A greasy helix offers a binder few side chains to hydrogen-bond with, while polar loops and charged patches need partners to replace the water they lose. The site on this target, a DUF4258 domain-containing protein from a Flavobacteriales bacterium, presents both kinds of surface to an 80-residue minibinder.

Target sequence: MLRRLRIYFTGFALGLIMVYVMFGNDDSRDLDIWTPSQRILEEIRNDSVLLESEEMICYQECLELSDSLLLSIWTDAEVESLNPGGKPYQYAITLETDEVAYRAIVERNEAEEQRLIKIEDKKTTTYCDCD

Starting binder: SLPKLRRMINHYHLMRAEQDMITEKVKKKLMAEAKKEGTEEAEEEAEETVEDLKGFFHGINFAWEIAIIIEAIEVIEENQ

Here is the predicted structure of the unmutated complex.
């Protein structure tokens, strides 16, 4: 009983510290060394099956993405959960710069397999048929 | 502000998803090790450790839920 209360309190204290560090000042986000977003992007970059999938190749060719630009999507983008609390997990990965705006949707199932759902060019209405 | 609230909510949801993955991986590893030892006591110890991990995450999650509620109230007050 007391052990579980101590564990819960430790988690609560850590949670408060995390919120303060990340959002306590007028947050610049330059100090987000510990972020789930970076881990999600790292897992995508390290998944050779995903990167070599037919879907990935099709979208890369359709949207004429260079290898470096495609890597930028999995490195510098912002990640958002599309179905919080639900399964399979779906993530929206958005890369917006002055020159480009892409949005990719990646799904992770219960077996931790990742699948590319689509990549969109937000600046054009290019349709890619990459089932 | 509303952009800040959106960032807090998104981070919370990504954190919850990652916590679920960590909990499942730890559970699989500890139960496999307990089965190698082959005693009911080892299995009970593994289950208790998993429940402790969940309790730790629940504490973190509650702190974030409070922070999100506070920010949401501030956003509402700014729009009055």
């Amino acid at each position: 009983m007391l052990r579980r209360l101590r564990i819960y309190f430790t988690g609560f204290a850590l949670g408060l510290i995390m919120v303060y560090v990340m959002f306590g000042n007028d947050d610049s986000r330059d100090l987000d060394i510990w972020t789930p977003s970076q881990r999600i992007l790292e897992e995508i970059r390290n998944d050779s099956v995903l990167l070599e999938s037919e879907e990935m190749i099709c979208y890369q060719e359709c949207l004429e993405l260079s290898d470096s630009l495609l890597l930028s999507i999995w490195t510098d983008a912002e990640v958002e959960s599309l179905n919080p609390g639900g399964k399979p997990y779906q993530y929206a990965i958005t890369l917006e710069t002055d020159e480009v705006a892409y949005r990719a949707i990646v799904e992770r199932n219960e077996a931790e397999e990742q699948r590319l759902i689509k990549i969109e060019d937000k600046k054009t209405t290019t349709y890619c048929d990459c089932d | 502000s509303l952009p800040k609230l959106r960032r807090m909510i998104n981070h919370y949801h990504l954190m919850r998803a990652e916590q679920d993955m960590i909990t499942e991986k730890v559970k699989k590893k500890l139960m496999a090790e307990a089965k190698k030892e082959g005693t009911e006591e080892a299995e009970e110890e593994a289950e208790e450790t998993v429940e402790d991990l969940k309790g730790f995450f629940h504490g973190i999650n509650f702190a974030w839920e409070i922070a999100i509620i506070i920010e949401a109230i501030e956003v509402i007050e700014e729009n009055q």

All structures and binding effects here come from computer models, and none has been measured. Each mutant is built from, and compared with, the best design so far.

Before F56Q and I60T go on the order sheet, do they hurt binding? No, they are predicted to help, and both are kept. Binder T60 retains the backbone hydrogen bond to target G11 and adds another through its hydroxyl, plausibly because glycine leaves the helix backbone accessible. Binder Q56 gives up the phenylalanine's packing against target T10, G11 and L14. Either mutation could account for the gain.

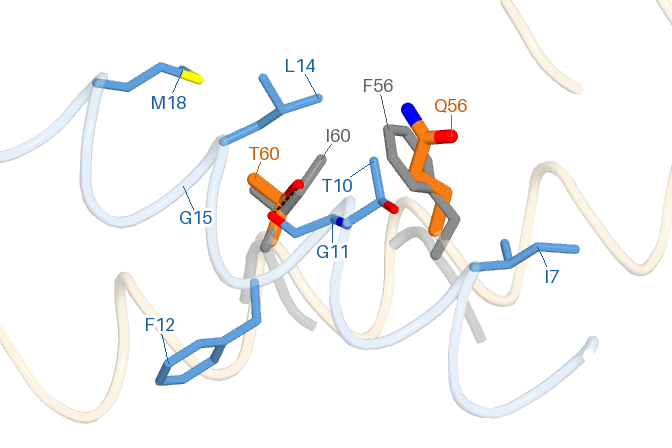
I60T and F56Q near target G11, L14 and G15, with old side chains gray, new ones orange and target residues blue. In every panel, a dashed line is a polar contact in that particular model; the discussion ignores those that don't recur across predictions.

Is complex formation favoured or disfavoured by D20S and A63R? Strongly disfavoured, in the model, with no reliable binding arrangement. Binder D20 had a salt bridge to target K87 and a hydrogen bond to Y89, while binder A63 sat against target F12, G15 and L16. A long, charged arginine probably suits that greasy spot poorly.

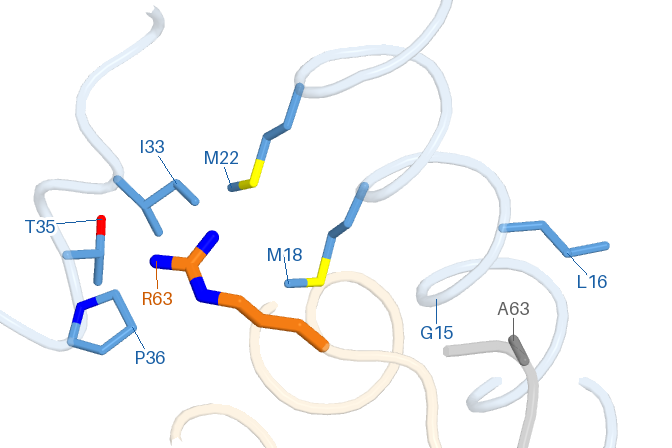
A63R laid onto the earlier design's pose, near target G15, L16 and M18.

What happens to binding when the binder carries R7E and E18R? It is predicted to deteriorate sharply. Binder position 7 still touches target F23, but position 18 loses its salt bridge to target R39 and its packing against P36. Replacing an attraction with two positive charges is a likely contributor.

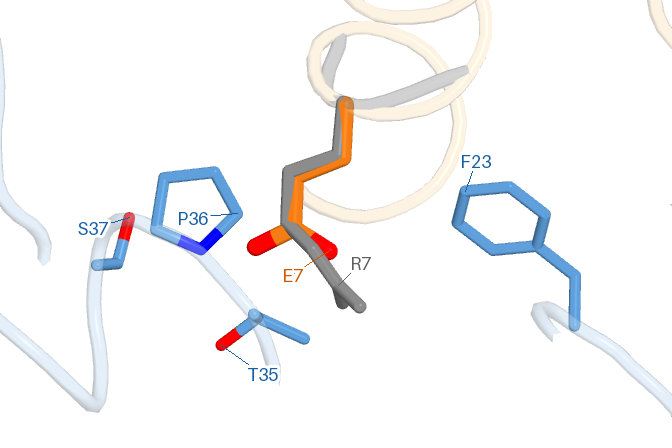
R7E near target F23 and P36, with the old binder laid onto the new pose.

Would M15Q and A17Q hurt binding? No, predicted binding improves, and both carry forward. Binder position 15 only grazes the target before and after. At position 17, alanine simply rested against target Y89 and Y91, whereas glutamine keeps the Y89 contact and hydrogen-bonds to S81 and Y91. This hydroxyl-rich corner seems to welcome a polar partner.

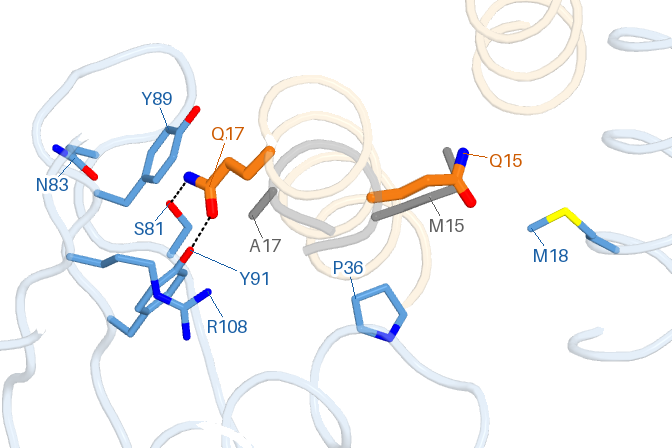
A17Q and M15Q with target M18, P36, S81, Y89 and Y91.

Do K25E and E48I favour or disfavour the complex? They disfavour it, by the prediction. Two salt bridges disappear, binder K25 to target E112 and binder E48 to target R3. The new E25 pairs with target R39, but also lies near the negative E43, which may offset that benefit.

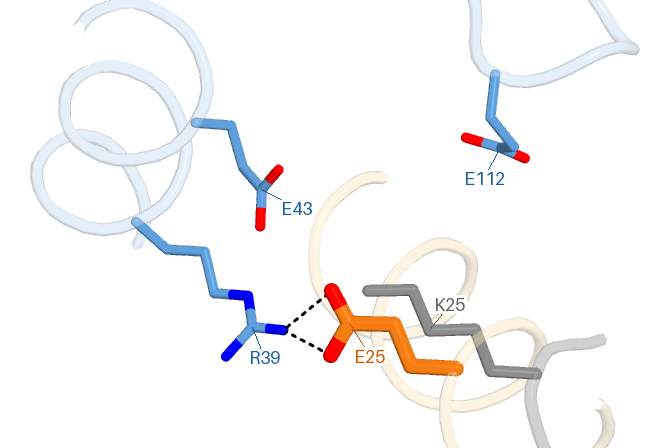
K25E among target R39, E43 and E112.

How does binding respond to K4Y and E48Q? Predicted binding falls steeply, and the model cannot place the binder with confidence. Binder K4 had lain against target F23 and hydrogen-bonded to its backbone. Tyrosine may not reproduce that, and glutamine at 48 lacks the charge for a salt bridge to target R3.

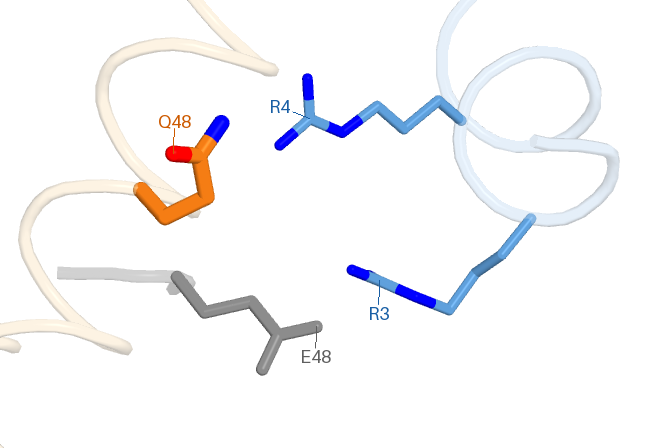
E48Q laid onto the earlier design's pose, beside target R3 and R4.

Is there any harm in ordering F62L and I66V? No, the computed effect is essentially neutral, so the best design so far stands. Binder L62 keeps target F12 and adds Y8, while the shorter V66 loses its hold on F12. These changes may offset each other.

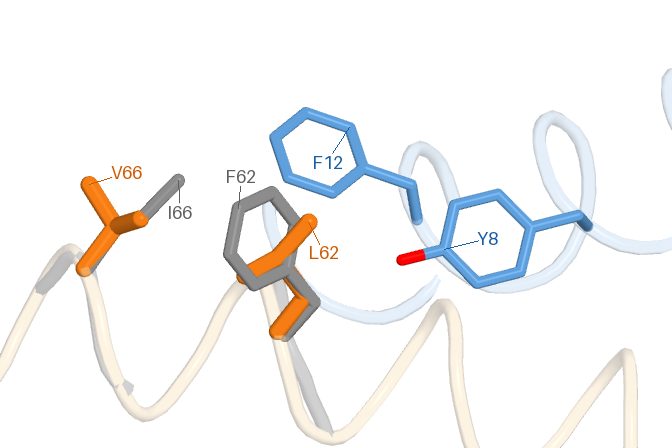
F62L and I66V beside target Y8 and F12.

Is the complex favoured or disfavoured by E18D and Q56S? Disfavoured, in the model. Binder D18 preserves the salt bridge to target R39, and position 56 only brushes the target helix either way. Both side chains get shorter, but the contacts do not explain the loss.

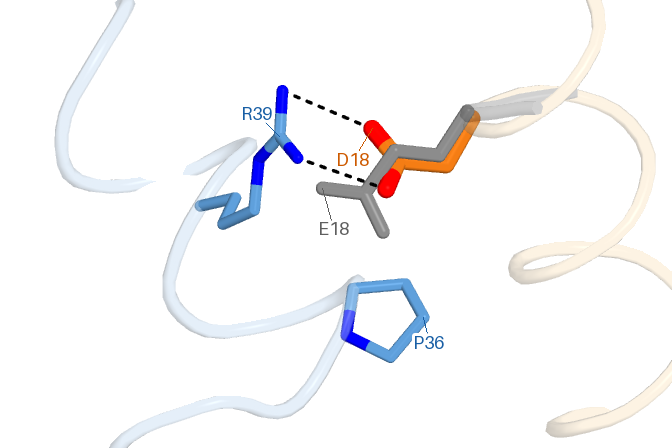
E18D beside target P36 and R39.

What becomes of binding with L14A and A63L? It is predicted to weaken greatly, with no dependable pose. Binder L14 had nestled among target P36, S37, I40, V79, S81 and Y91. Alanine probably leaves a hollow there, while leucine at 63 may crowd the target helix around G15.

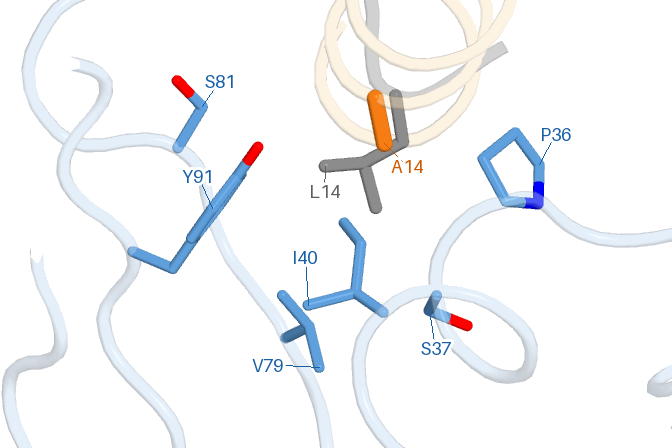
L14A among target P36, I40, V79 and Y91.

Before Q17D and W64F are ordered, should we expect them to hurt? No, they improve predicted binding, and both are adopted. Binder D17 still hydrogen-bonds to target S81 and trades the bond to Y91 for one to the G85 backbone, a natural partner for a carboxylate. Binder F64 covers less than tryptophan did, retaining target M18 and V19 but leaving M22 and F23. Their separate contributions are unknown.

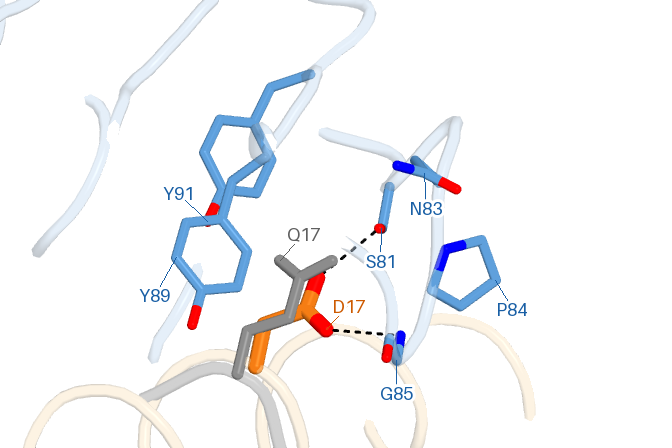
Q17D with target S81, G85, Y89 and Y91.

Do H13N and K27E favour or disfavour complex formation? Neither, as computed, and they are not kept. Binder N13 rests against target P84 as histidine did, and position 27 has no lasting contact with either charge.

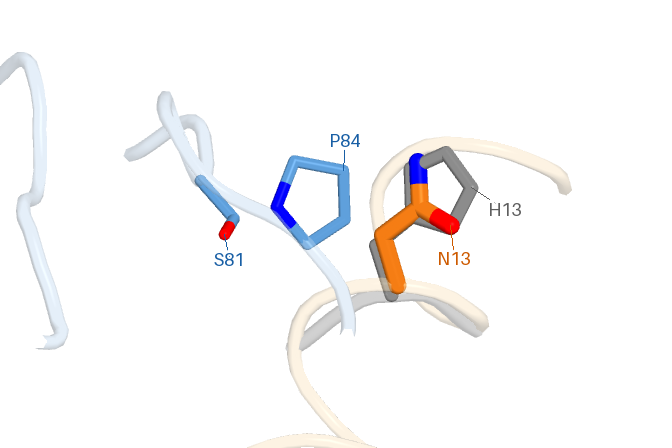
H13N beside target S81 and P84.

What happens when the binder carries E47K and D52L? Predicted binding deteriorates badly. Binder L52 touches target R3 and I7 but forfeits the aspartate's salt bridges to R3 and R4. Binder position 47 has no consistent contact before or after. The lost bridges are tempting culprits, though a double mutant cannot establish that.

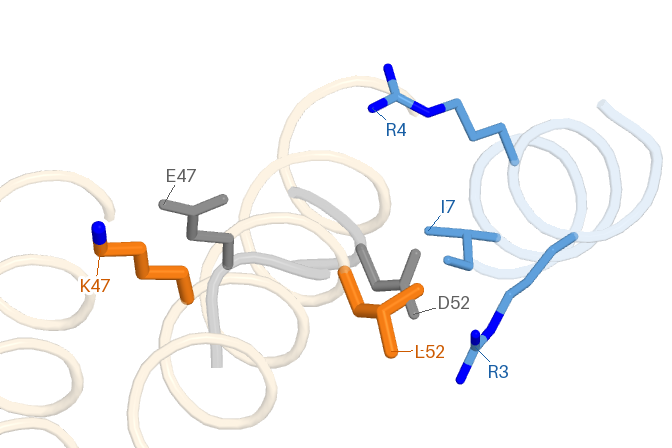
D52L and E47K with target R3, R4 and I7.

Does D52L hurt when paired with K29E instead? No, this mutant is predicted to be about neutral, and it is not kept. The same bridges vanish, with binder L52 lying against target R3, R4 and I7, while position 29 stays off the interface. Losing those bridges therefore seems insufficient to explain the previous drop.

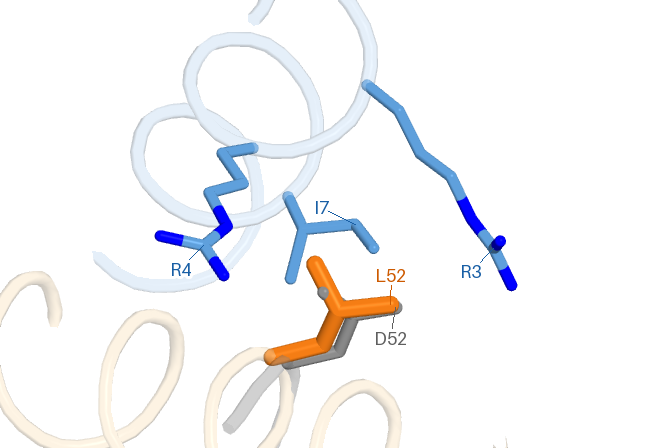
D52L beside target R3, R4 and I7.

Is association favoured or disfavoured by E24R and A63L? Heavily disfavoured, the model says. Binder R24 brings a positive charge near target K87. Binder L63 adds target V19 to the alanine's contacts, but binder I66 loses target F12. Charge repulsion and crowding between the helices are both plausible causes.

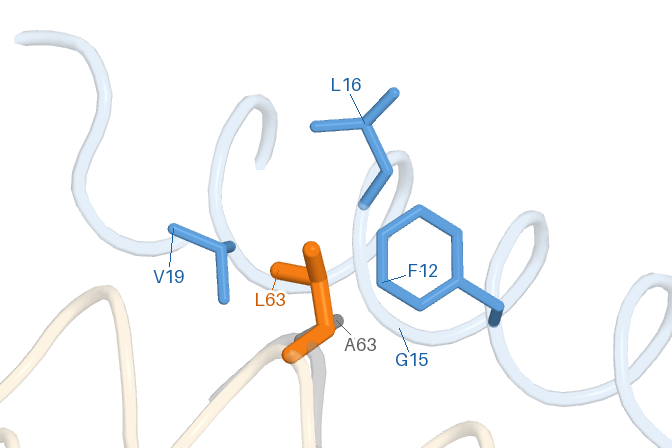
A63L against target F12, G15, L16 and V19.

How does binding fare with H13N and E47K together? It is predicted to improve, and both join the best design so far. Binder N13 still touches target P84, and K47 has no regular partner. Binder F64 gains target G15, but it did so in neutral mutants too. The contacts leave this gain unexplained, and each mutation has fared differently in other company.

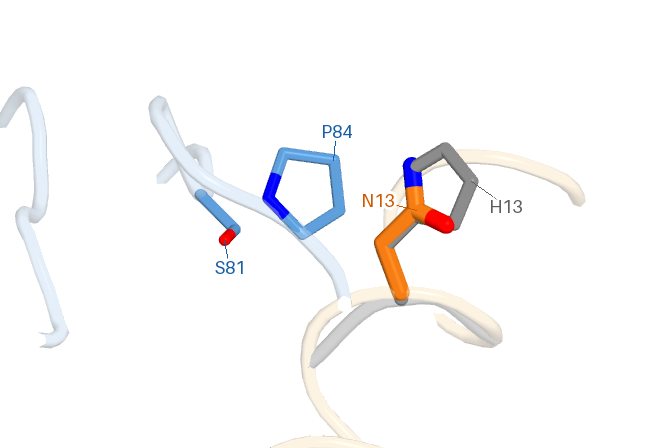
H13N with target S81 and P84.

Would ordering E18K and A63Y cost any binding? Yes, predicted binding suffers severely, and no trustworthy pose emerges. Lysine puts a positive charge where binder E18 paired with target R39, and tyrosine puts a large ring where binder A63 fitted against target G15. Either could be disruptive.

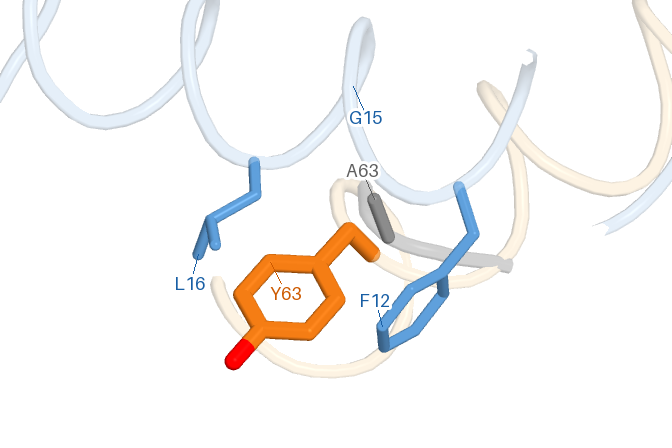
A63Y near target F12, G15 and L16.

Do N10S and G59S favour or disfavour the complex? They are computed to disfavour it. Binder S10 keeps the hydrogen bond to target V79 but loses contact with E80. Binder S59 gains hydrogen bonds to the backbone of target Y8 and F12, yet binder H58 loses Y8 and binder T60 loses its backbone-to-backbone bond with G11. Even a serine may disturb this close fit.

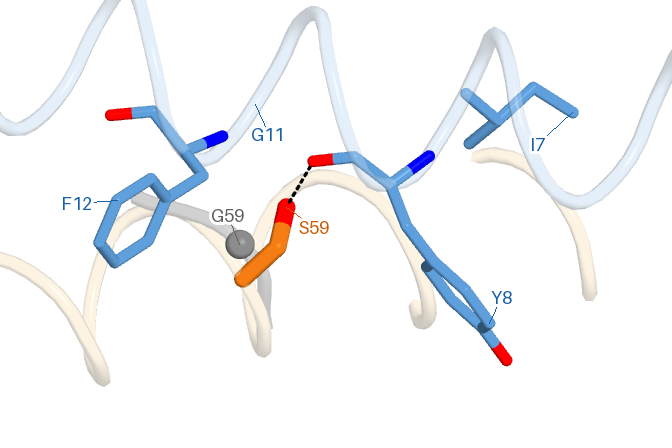
G59S beside target Y8, G11 and F12.

What do M8V and F64N do to binding? They are predicted to weaken it substantially. Binder V8 no longer reaches target F23, and N64 only skims V19, where phenylalanine covered target G15, M18 and V19. Both mutations strip away hydrophobic contact, the likely reason for the loss.

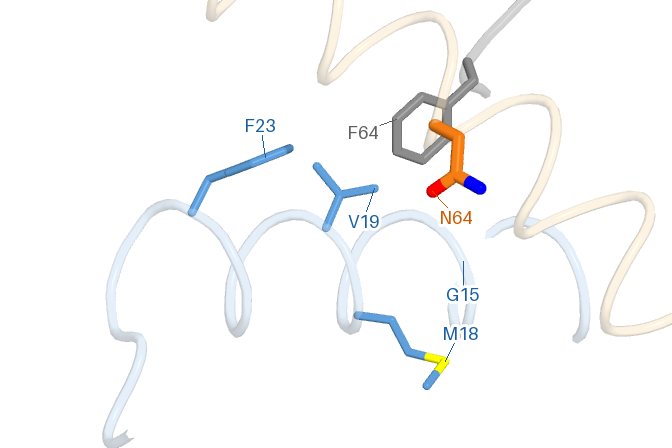
F64N with target G15, M18, V19 and F23.

The overall best design carries H13N, M15Q, A17D (by way of glutamine), E47K, F56Q, I60T and W64F. It is predicted to bind far better than the starting binder, and its interface is modelled with confidence.

Final binder: SLPKLRRMINHYNLQRDEQDMITEKVKKKLMAEAKKEGTEEAEEEAKETVEDLKGQFHGTNFAFEIAIIIEAIEVIEENQ

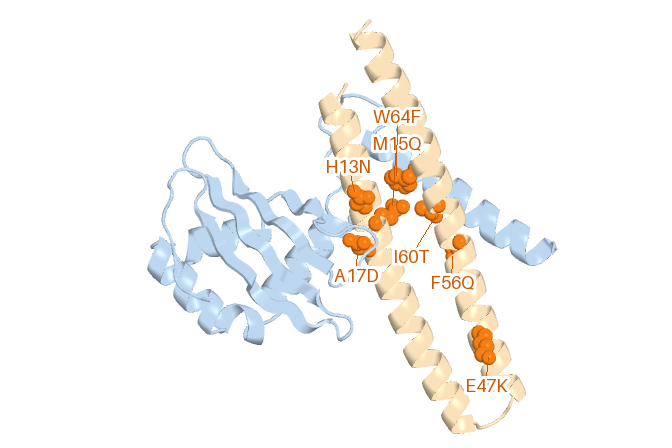
The final complex, with the target pale blue, the binder pale orange and side chains that differ from the start as orange spheres.

So what does this target want? Along its greasy helix, the predictions favour a close fit from the binder's second helix: small residues at 59 and 63, a threonine at 60 that hydrogen-bonds to target G11, and hydrophobic side chains at 62 and 64, supported by M8 from the first helix. Against the target's strands and loops, they favour a substantial hydrophobic residue at binder position 14 and a hydrogen-bonding one, such as aspartate, at 17. The preferred charges pair binder E18 with target R39, binder E48 with target R3 and, less certainly, binder K25 with target E112.

The predictions argue against enlarging binder A63, making position 18 positive, neutralising E48, or trimming the hydrophobic contacts at 8, 14 and 64 too far. Every mutant changes two residues, so these preferences remain inferences, and a mutation's computed effect may depend on what accompanies it.